The target was an electron transfer flavoprotein alpha/beta-subunit N-terminal domain-containing protein from Pseudomonadota.

Target sequence, possibly a single domain: MKKQILVIAKCNKVEALRVGVGLTLLNDAVQIDVLGGIEDSPEIREQLEVVDFAEIPYALLDESASAYSRLAADVLRADVVYVI

Starting nanobody binder, numbered sequentially along the chain: QVQLVESGGGLVQAGDSLRLACAASGITSSLAAMGWFRQAPGKEREYIARILWITGRTYYADSVKGRYTISRDNAKNTAYLQMNSLKPEDTANYYCAARNFVTRNVGAEEFDYWGQGTQVTVSS

This is the structural model for those sequences.
């Protein structure tokens, strides 16, 4: 049975992306929601290249009402939620 | 919040090349992907290409693969569509689109921000 996993990237975005990649390699369906912007660093770019190659969906969520609505919808669809 | 302005459309002959630009302005910090669509008279809006904003990874519809190249200039917040070997069937209004997420789905309803369109007409 395939799990629907949400990874919320809040505090440690590099680690959140790594976790998302790892969970996808374990054959689970992963969505990544990034809160509050994402830095342009070599570590972030390296992880996003892996995320993009693996075609893991992700959203860059600001503090708008529509971003909060997307986050809520993603939480409701998830079987498991990680906040990192 | 994000405004998109297309430019570079015009009238060209079959076999010519043309480069479209889409400049993004406003609050671009959550910009995750930009893409191009086109709409010919009497037809539905057709996905052409998209670029993932942070990594630069590109994707193309089969109908234009090998003839079109999407690119970006992050310093200018601008995406480009290089169109080569143009055919009369490429005649359409070309729209730039953007969204704050990356997914495989490329339906027009999945894009939040749209430009006004720029007309490309290819004569035989």
């Amino acid at each position: 049975m395939k799990k629907q996993i949400l990874v919320i990237a809040k505090c440690n975005k590099v680690e959140a992306l790594r976790v998302g990649v790892g969970l996808t390699l374990l054959n689970d369906a992963v969505q990544i929601d990034v809160l509050g912007g994402i830095e342009d660093s070599p570590e972030i770019r390296e992880q996003l290249e892996v995320v993009d190659f693996a075609e893991i969906p992700y959203a860059l969520l600001d503090e708008s009402a529509s971003a909060y609505s997307r986050l809520a919808a993603d939480v409701l669809r998830a079987d498991v939620v990680y906040v990192i | 919040q994000v405004q998109l302005v297309e430019s570079g459309g015009g009238l060209v002959q079959a076999g010519d090349s043309l480069r479209l630009a889409c400049a993004a302005s406003g609050i671009t910090s959550s910009l995750a992907a930009m893409g191009w669509f086109r709409q010919a008279p009497g037809k539905e809006r057709e996905y052409i290409a998209r670029i993932l904003w942070i990594t630069g990874r590109t994707y193309y519809a089969d109908s234009v693969k090998g003839r079109y190249t999407i690119s970006r200039d992050n310093a200018k917040n601008t995406a480009y569509l290089q169109m080569n070997s143009l055919k009369p069937e490429d005649t359409a209004n070309y729209y730039c689109a953007a969204r704050n997420f990356v997914t495989r789905n490329v339906g027009a309803e999945e894009f939040d921000y749209w430009g006004q369109g720029t007309q490309v007409t290819v004569s035989s």

All structures and effects on binding were computed, and none has been tested experimentally.

## Trial 1

The A32K/L52V/R57K mutant looked like a large step backward in predicted binding from its parent, the starting design. In the parent, Ala32 of CDR1 lay against target Leu60, while Leu52 and Arg57 of CDR2 met target Asp52 and Phe53, respectively. The mutant could not be placed reliably. A long, charged lysine may suit the space beside Leu60 poorly, although any of the edits could have been responsible.

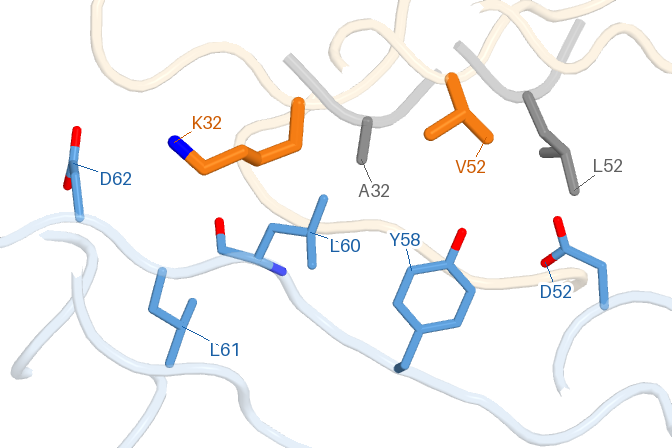
A32K and L52V near target Asp52, Tyr58 and Leu60, with old side chains in gray, new ones in orange and target residues in blue. Only one of the repeated predictions is pictured each time, with dashes for its possible hydrogen bonds; the text goes by what most predictions agree on, which may be fewer bonds.

## Trial 2

Incorporating N100I was predicted to reduce affinity sharply. Asn100 in CDR3 had formed a backbone-to-backbone hydrogen bond with target Leu60. With isoleucine, the binder shifted, the bond disappeared and the residue only grazed target Ala59 and Leu60. A bulky nonpolar side chain may have prevented the backbones from pairing.

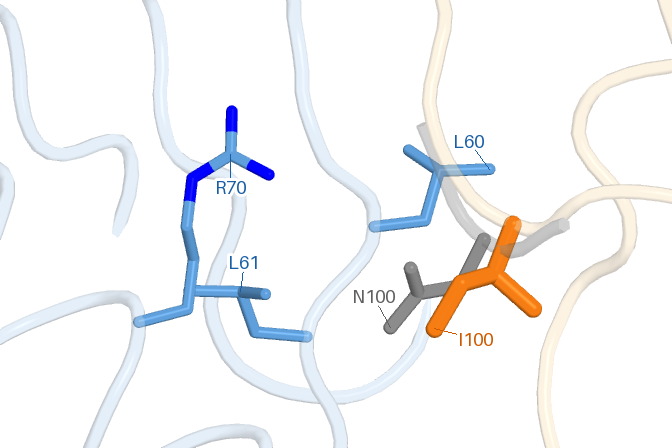
N100I beside target Leu60, Leu61 and Arg70.

## Trial 3

Against the target, the S30I/R57Y/T103Y form was predicted to perform on a par with the parent, which was retained. In CDR1, Ile30 kept the serine's contact with target Leu60 and added Asp62. Binder Tyr57 left target Phe53 to rest on Asp52 and hydrogen-bond to Glu49. In CDR3, Thr103 had only brushed target Pro57, whereas Tyr103 packed against it and Arg70, also hydrogen-bonding to the latter. Further contacts appeared elsewhere, including a hydrogen bond from binder Asn100 to the target Leu60 backbone, yet the richer interface brought no evident advantage.

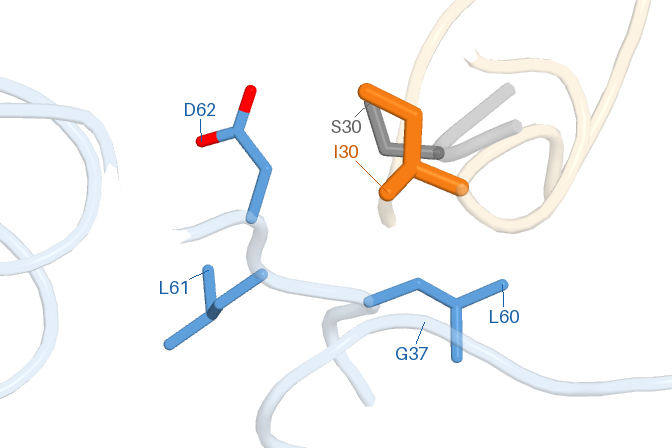
S30I beside target Gly37, Leu60 and Asp62.

## Trial 4

In the modelled complex, T55H with V102W was a strongly affinity-reducing change. Thr55 of CDR2 had nestled against target Leu48, Glu49 and Asp52, hydrogen-bonding to the aspartate. Val102 of CDR3 had packed against target Tyr58 and paired with its backbone. No dependable binding geometry emerged, perhaps because one or both sites lacked room for a ring.

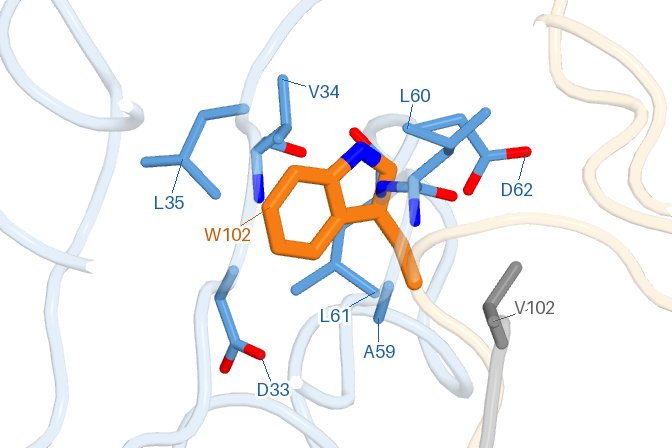
V102W overlaid on the parent's pose, near target Leu35, Ala59 and Leu60.

## Trial 5

Predicted binding, given T55Y, V102L and T103L, dropped steeply. The edits again replaced the binder's compact residues at target Asp52 and Tyr58, along with its light contact at Pro57, and the complex was left uncertain. Crowding was again plausible but could not be assigned to one position.

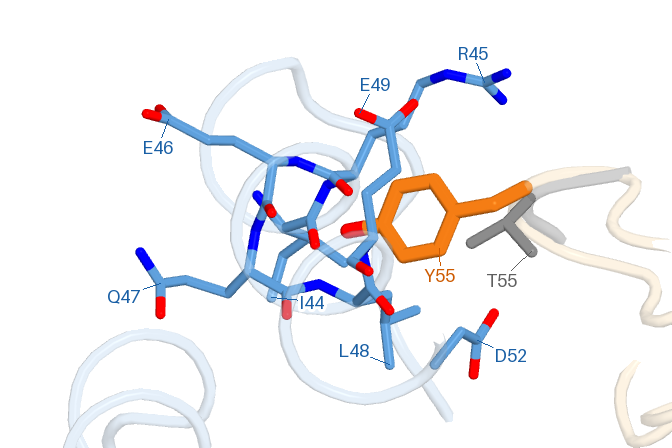
T55Y overlaid on the parent's pose, near target Leu48, Glu49 and Asp52.

## Trial 6

The R57Q/R104K mutant looked neither better nor worse in predicted binding, and the parent stood. Binder Gln57 lost the arginine's contact with target Phe53. In CDR3, Lys104 still touched target Glu55 but lacked the salt bridge made by Arg104. Both lost interactions therefore appeared dispensable.

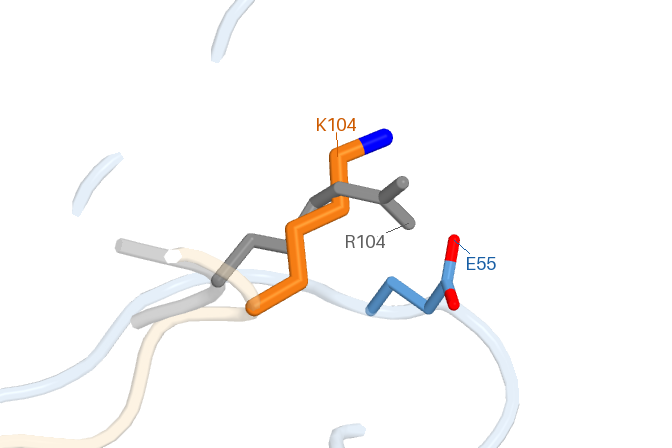
R104K beside target Glu55.

## Trial 7

Incorporating L52N and N100S was predicted to weaken binding greatly. Binder Asn52 exchanged the leucine's packing on target Asp52 for hydrogen bonds to Asp52 and Tyr58, while Ser100 kept the backbone bond to target Leu60. These contacts did not explain the loss, although new hydrogen bonds may fail to repay the cost of removing water from polar groups.

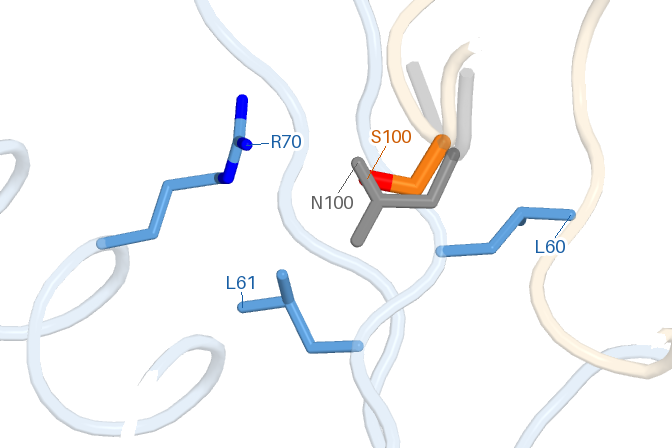
N100S beside target Leu60, Leu61 and Arg70.

## Trial 8

Against the target, the A32G/T55G/Y59F form was predicted to fare far worse than the parent, and its placement was unresolved. The glycines removed the binder's methyl group at target Leu60 and its hydrogen-bonding side chain at Asp52. Y59F took a hydroxyl from a CDR2 residue that had only skimmed target Asp52. Lost packing and greater loop flexibility may both have contributed.

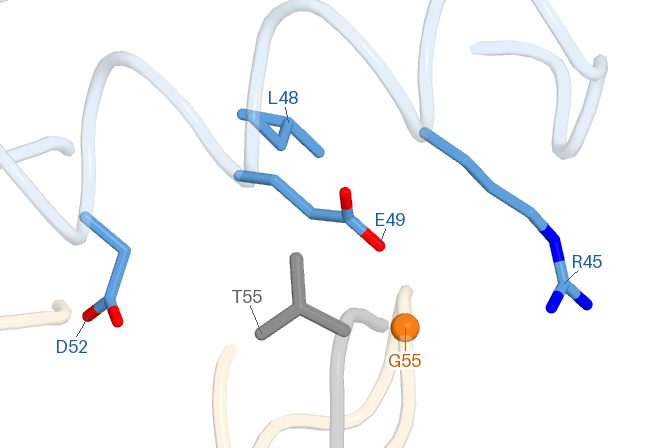
T55G beside target Leu48, Glu49 and Asp52.

## Trial 9

L52I with F101W was computed to be an affinity-reducing change. Binder Ile52 still met target Asp52, and Trp101 in CDR3 lay against target Ala59 and Arg70, as phenylalanine had. With the partners unchanged, the cause was unclear, but altered branching or the larger ring may have fitted less well.

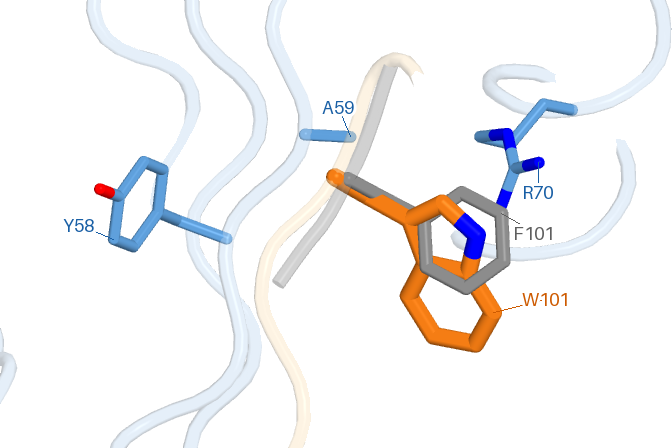
F101W beside target Tyr58, Ala59 and Arg70.

## Trial 10

Modelled binding, given S30V, T55Q and R57G, fell markedly, and no credible pose was found. These binder positions had touched target Leu60, the Leu48/Glu49/Asp52 patch and Phe53, respectively. Because positions 30 and 57 had tolerated other replacements, the loss of Thr55 was the likeliest cause, though an unproven one.

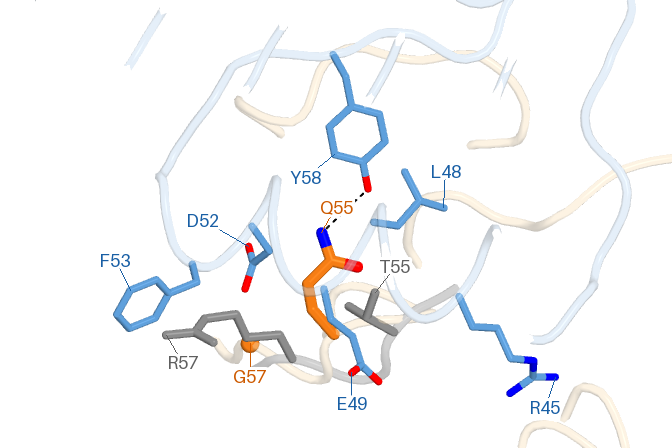
T55Q and R57G near target Leu48, Glu49, Asp52 and Phe53.

## Trial 11

The F101L/T103N mutant looked like an improvement in predicted binding and became the parent. Binder Leu101 preserved the contacts with target Ala59 and Arg70, suggesting that an aromatic ring was unnecessary. Asn103 settled against target Pro57, which threonine had scarcely reached. Either edit, or both, could have supplied the gain.

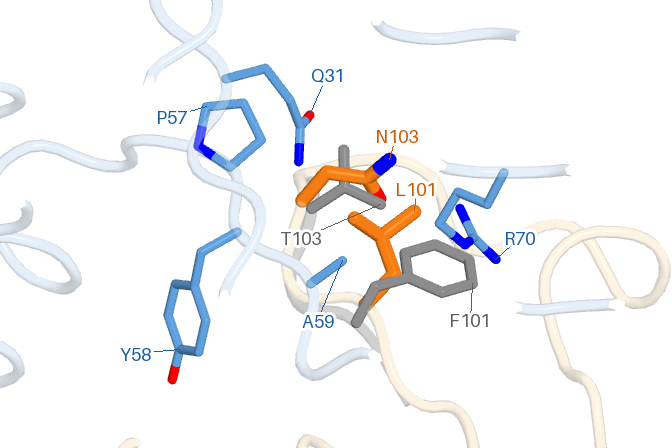
F101L and T103N near target Pro57, Ala59 and Arg70.

## Trial 12

Incorporating N103M was predicted to lower affinity substantially. Where binder Asn103 had rested on target Pro57, methionine left the whole pose in doubt. Size alone seemed an unlikely reason, since tyrosine had been accommodated. The site may instead favor a neutral polar group, which threonine, asparagine and tyrosine all carry.

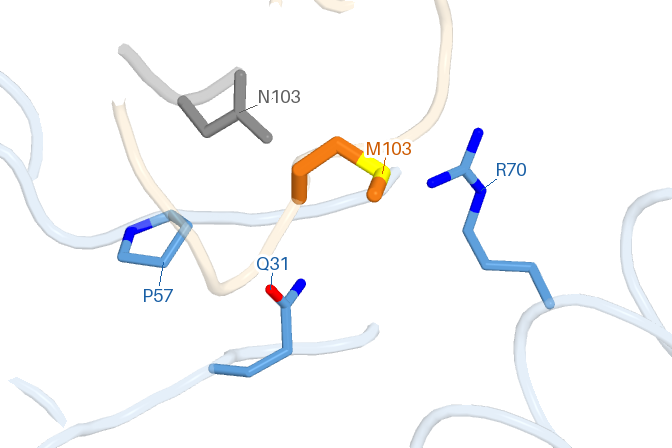
N103M overlaid on the parent's pose, near target Gln31, Pro57 and Arg70.

## Trial 13

Against the target, the A32G/N100V/L101N form was predicted to perform much worse than the parent. All three binder positions had engaged target Ala59 or Leu60, and the variant had no well-defined pose. Valine may have disturbed backbone pairing as isoleucine apparently did, but the accompanying edits prevented a firm attribution.

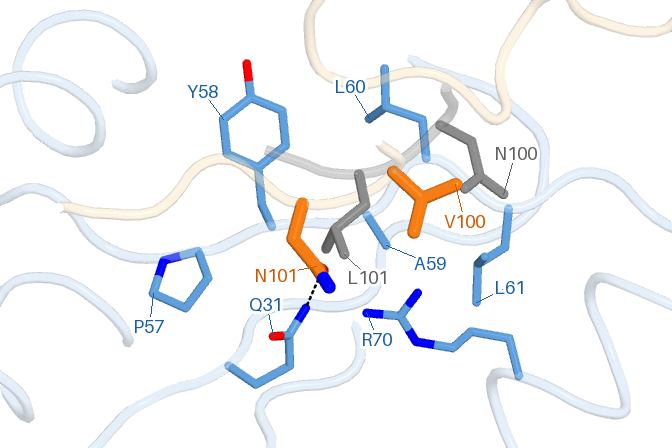
L101N and N100V near target Ala59, Leu60 and Arg70.

## Trial 14

In the modelled complex, A33T was an affinity-enhancing change, and it was carried forward. Neither alanine nor threonine at this CDR1 position touched the target consistently, but binder Asn100 gained another hydrogen bond to the backbone of target Leu60. The benefit was presumably indirect, perhaps through support of CDR3. The bond alone was an uncertain explanation, having also appeared in trial 3 without a net gain.

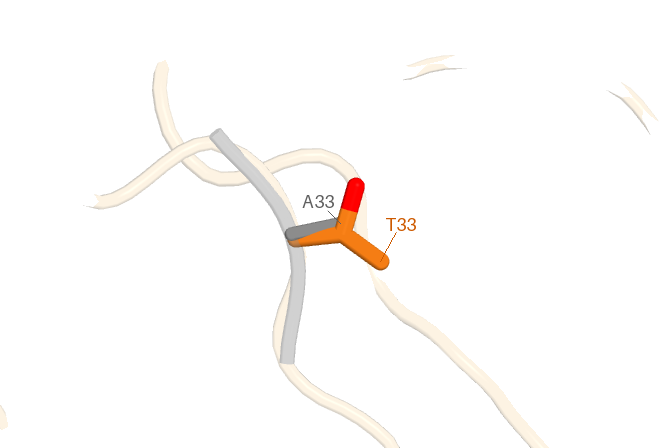
A33T, with no target residue close enough to be drawn.

## Trial 15

Predicted binding, given S30N, T55S and V102P, dropped heavily, and the binder's position became uncertain. The original residues had contacted target Leu60, the patch around Asp52, and Tyr58, respectively. Serine keeps threonine's hydroxyl but lacks its methyl group, and proline has no backbone NH to donate. Either could have undermined an anchoring contact.

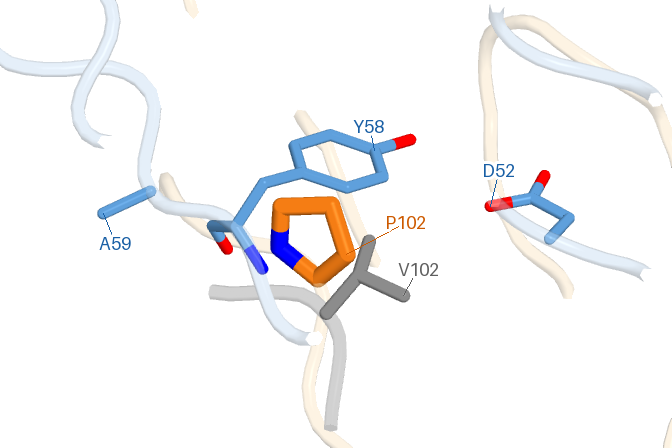
V102P overlaid on the parent's pose, near target Asp52, Tyr58 and Ala59.

## Trial 16

The S30P/L52F/R57E mutant looked like a major setback in predicted binding and gave no convincing complex. In the parent, Ser30 touched target Leu60, Leu52 touched target Asp52, and Arg57 touched both Asp52 and Phe53. Glutamate may have been repelled by that aspartate, although proline's rigidity or phenylalanine's bulk could also have interfered.

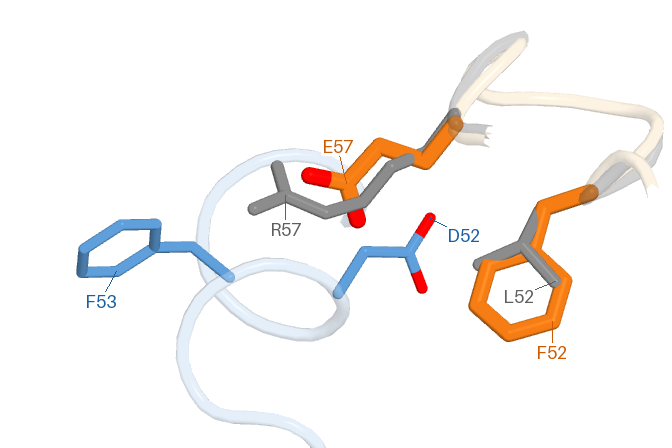
R57E and L52F overlaid on the parent's pose, near target Asp52 and Phe53.

## Trial 17

Incorporating N100T, L101T and E110D was predicted to boost affinity, and this variant became the parent. Binder Thr100 kept the backbone pairing with target Leu60 but lost asparagine's additional hydrogen bond. Thr101 still met target Ala59 and Arg70, and CDR3 position 110 had no stable contact before or after. No new contact explained the gain, though the threonines, which favor extended backbones, may have steadied the loop along the target strand.

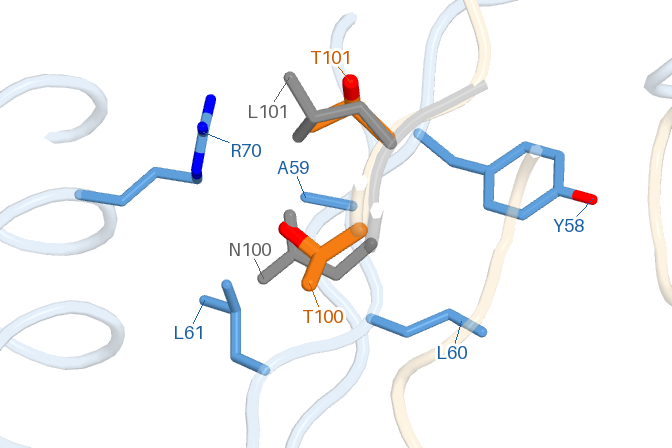
N100T and L101T near target Ala59, Leu60 and Arg70.

## Trial 18

Against the target, the T100D/T101Y/V102I form was predicted to fall far short of the parent. Yet binder Asp100 and Ile102 retained their backbone bonds to target Leu60 and Tyr58, and Tyr101 still lay against target Ala59 and Arg70. The contacts offered no explanation; added charge or bulk may have been costly at this closely paired segment.

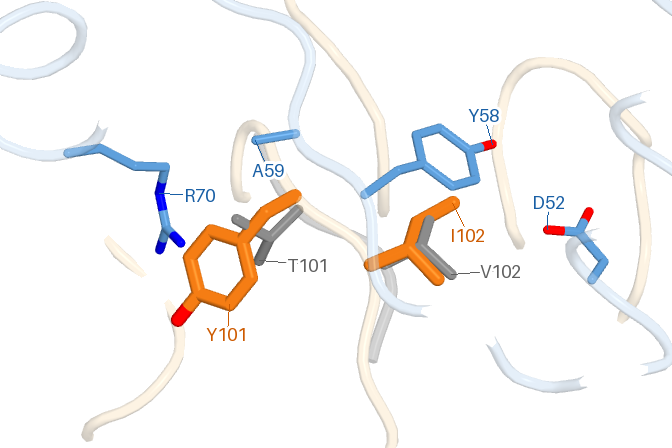
V102I and T101Y near target Tyr58, Ala59 and Arg70.

## Trial 19

The L52D/N103D/D112L variant was computed to be a strongly affinity-reducing change. Replacing binder Leu52 put a negative charge beside target Asp52, making repulsion a likely contributor. Binder Asp103 stayed on target Pro57, while Leu112 in CDR3 lost the aspartate's faint contact with target Arg70. Binder Arg57 and Thr101 also disengaged from target Phe53 and Arg70, respectively.

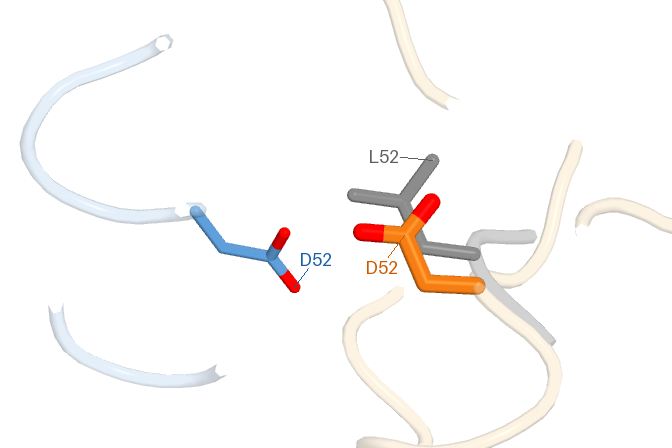
L52D beside target Asp52.

## Final design and target preferences

The best design came from trial 17 and differed from the start by A33T, N100T, F101T, T103N and E110D. Its interface was modelled with confidence, and its predicted binding was far better than that of the starting design.

Final sequence: QVQLVESGGGLVQAGDSLRLACAASGITSSLATMGWFRQAPGKEREYIARILWITGRTYYADSVKGRYTISRDNAKNTAYLQMNSLKPEDTANYYCAARTTVNRNVGAEDFDYWGQGTQVTVSS

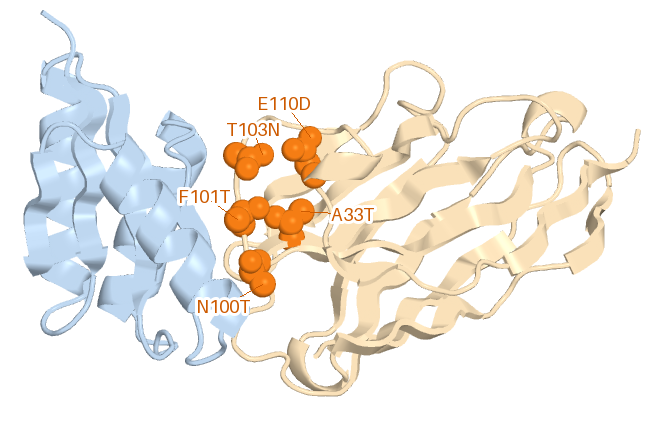
The final complex, with the target in pale blue, the binder in pale orange and side chains that differ from the start as orange spheres.

The predictions favored a binder whose CDR3 paired with the target strand from Tyr58 to Leu60, using compact residues: Thr100, Thr101 and Val102. Neutral, polar Asn103 suited target Pro57. In CDR1, small Ser30 and Ala32 lay against target Leu60, with Thr33 apparently helping indirectly.

At the target helix, the predictions favored CDR2 with Ile54 on Leu48, nonpolar Leu52 on Asp52, and Thr55 combining close packing with a hydrogen bond to Asp52. Every variant that replaced binder Ala32, Leu52, Thr55 or Val102 fared worse, although always alongside other edits. Binder Arg57 and Arg104 were more forgiving.

The clearest substitutions to avoid were isoleucine at binder position 100 and methionine at 103, each unfavorable alone. Combined edits also argued against acidic residues facing target Asp52 and added bulk at binder positions 101 and 102. Overall, the predictions appeared to reward a close fit along the target's strand and helix more than additional contacts.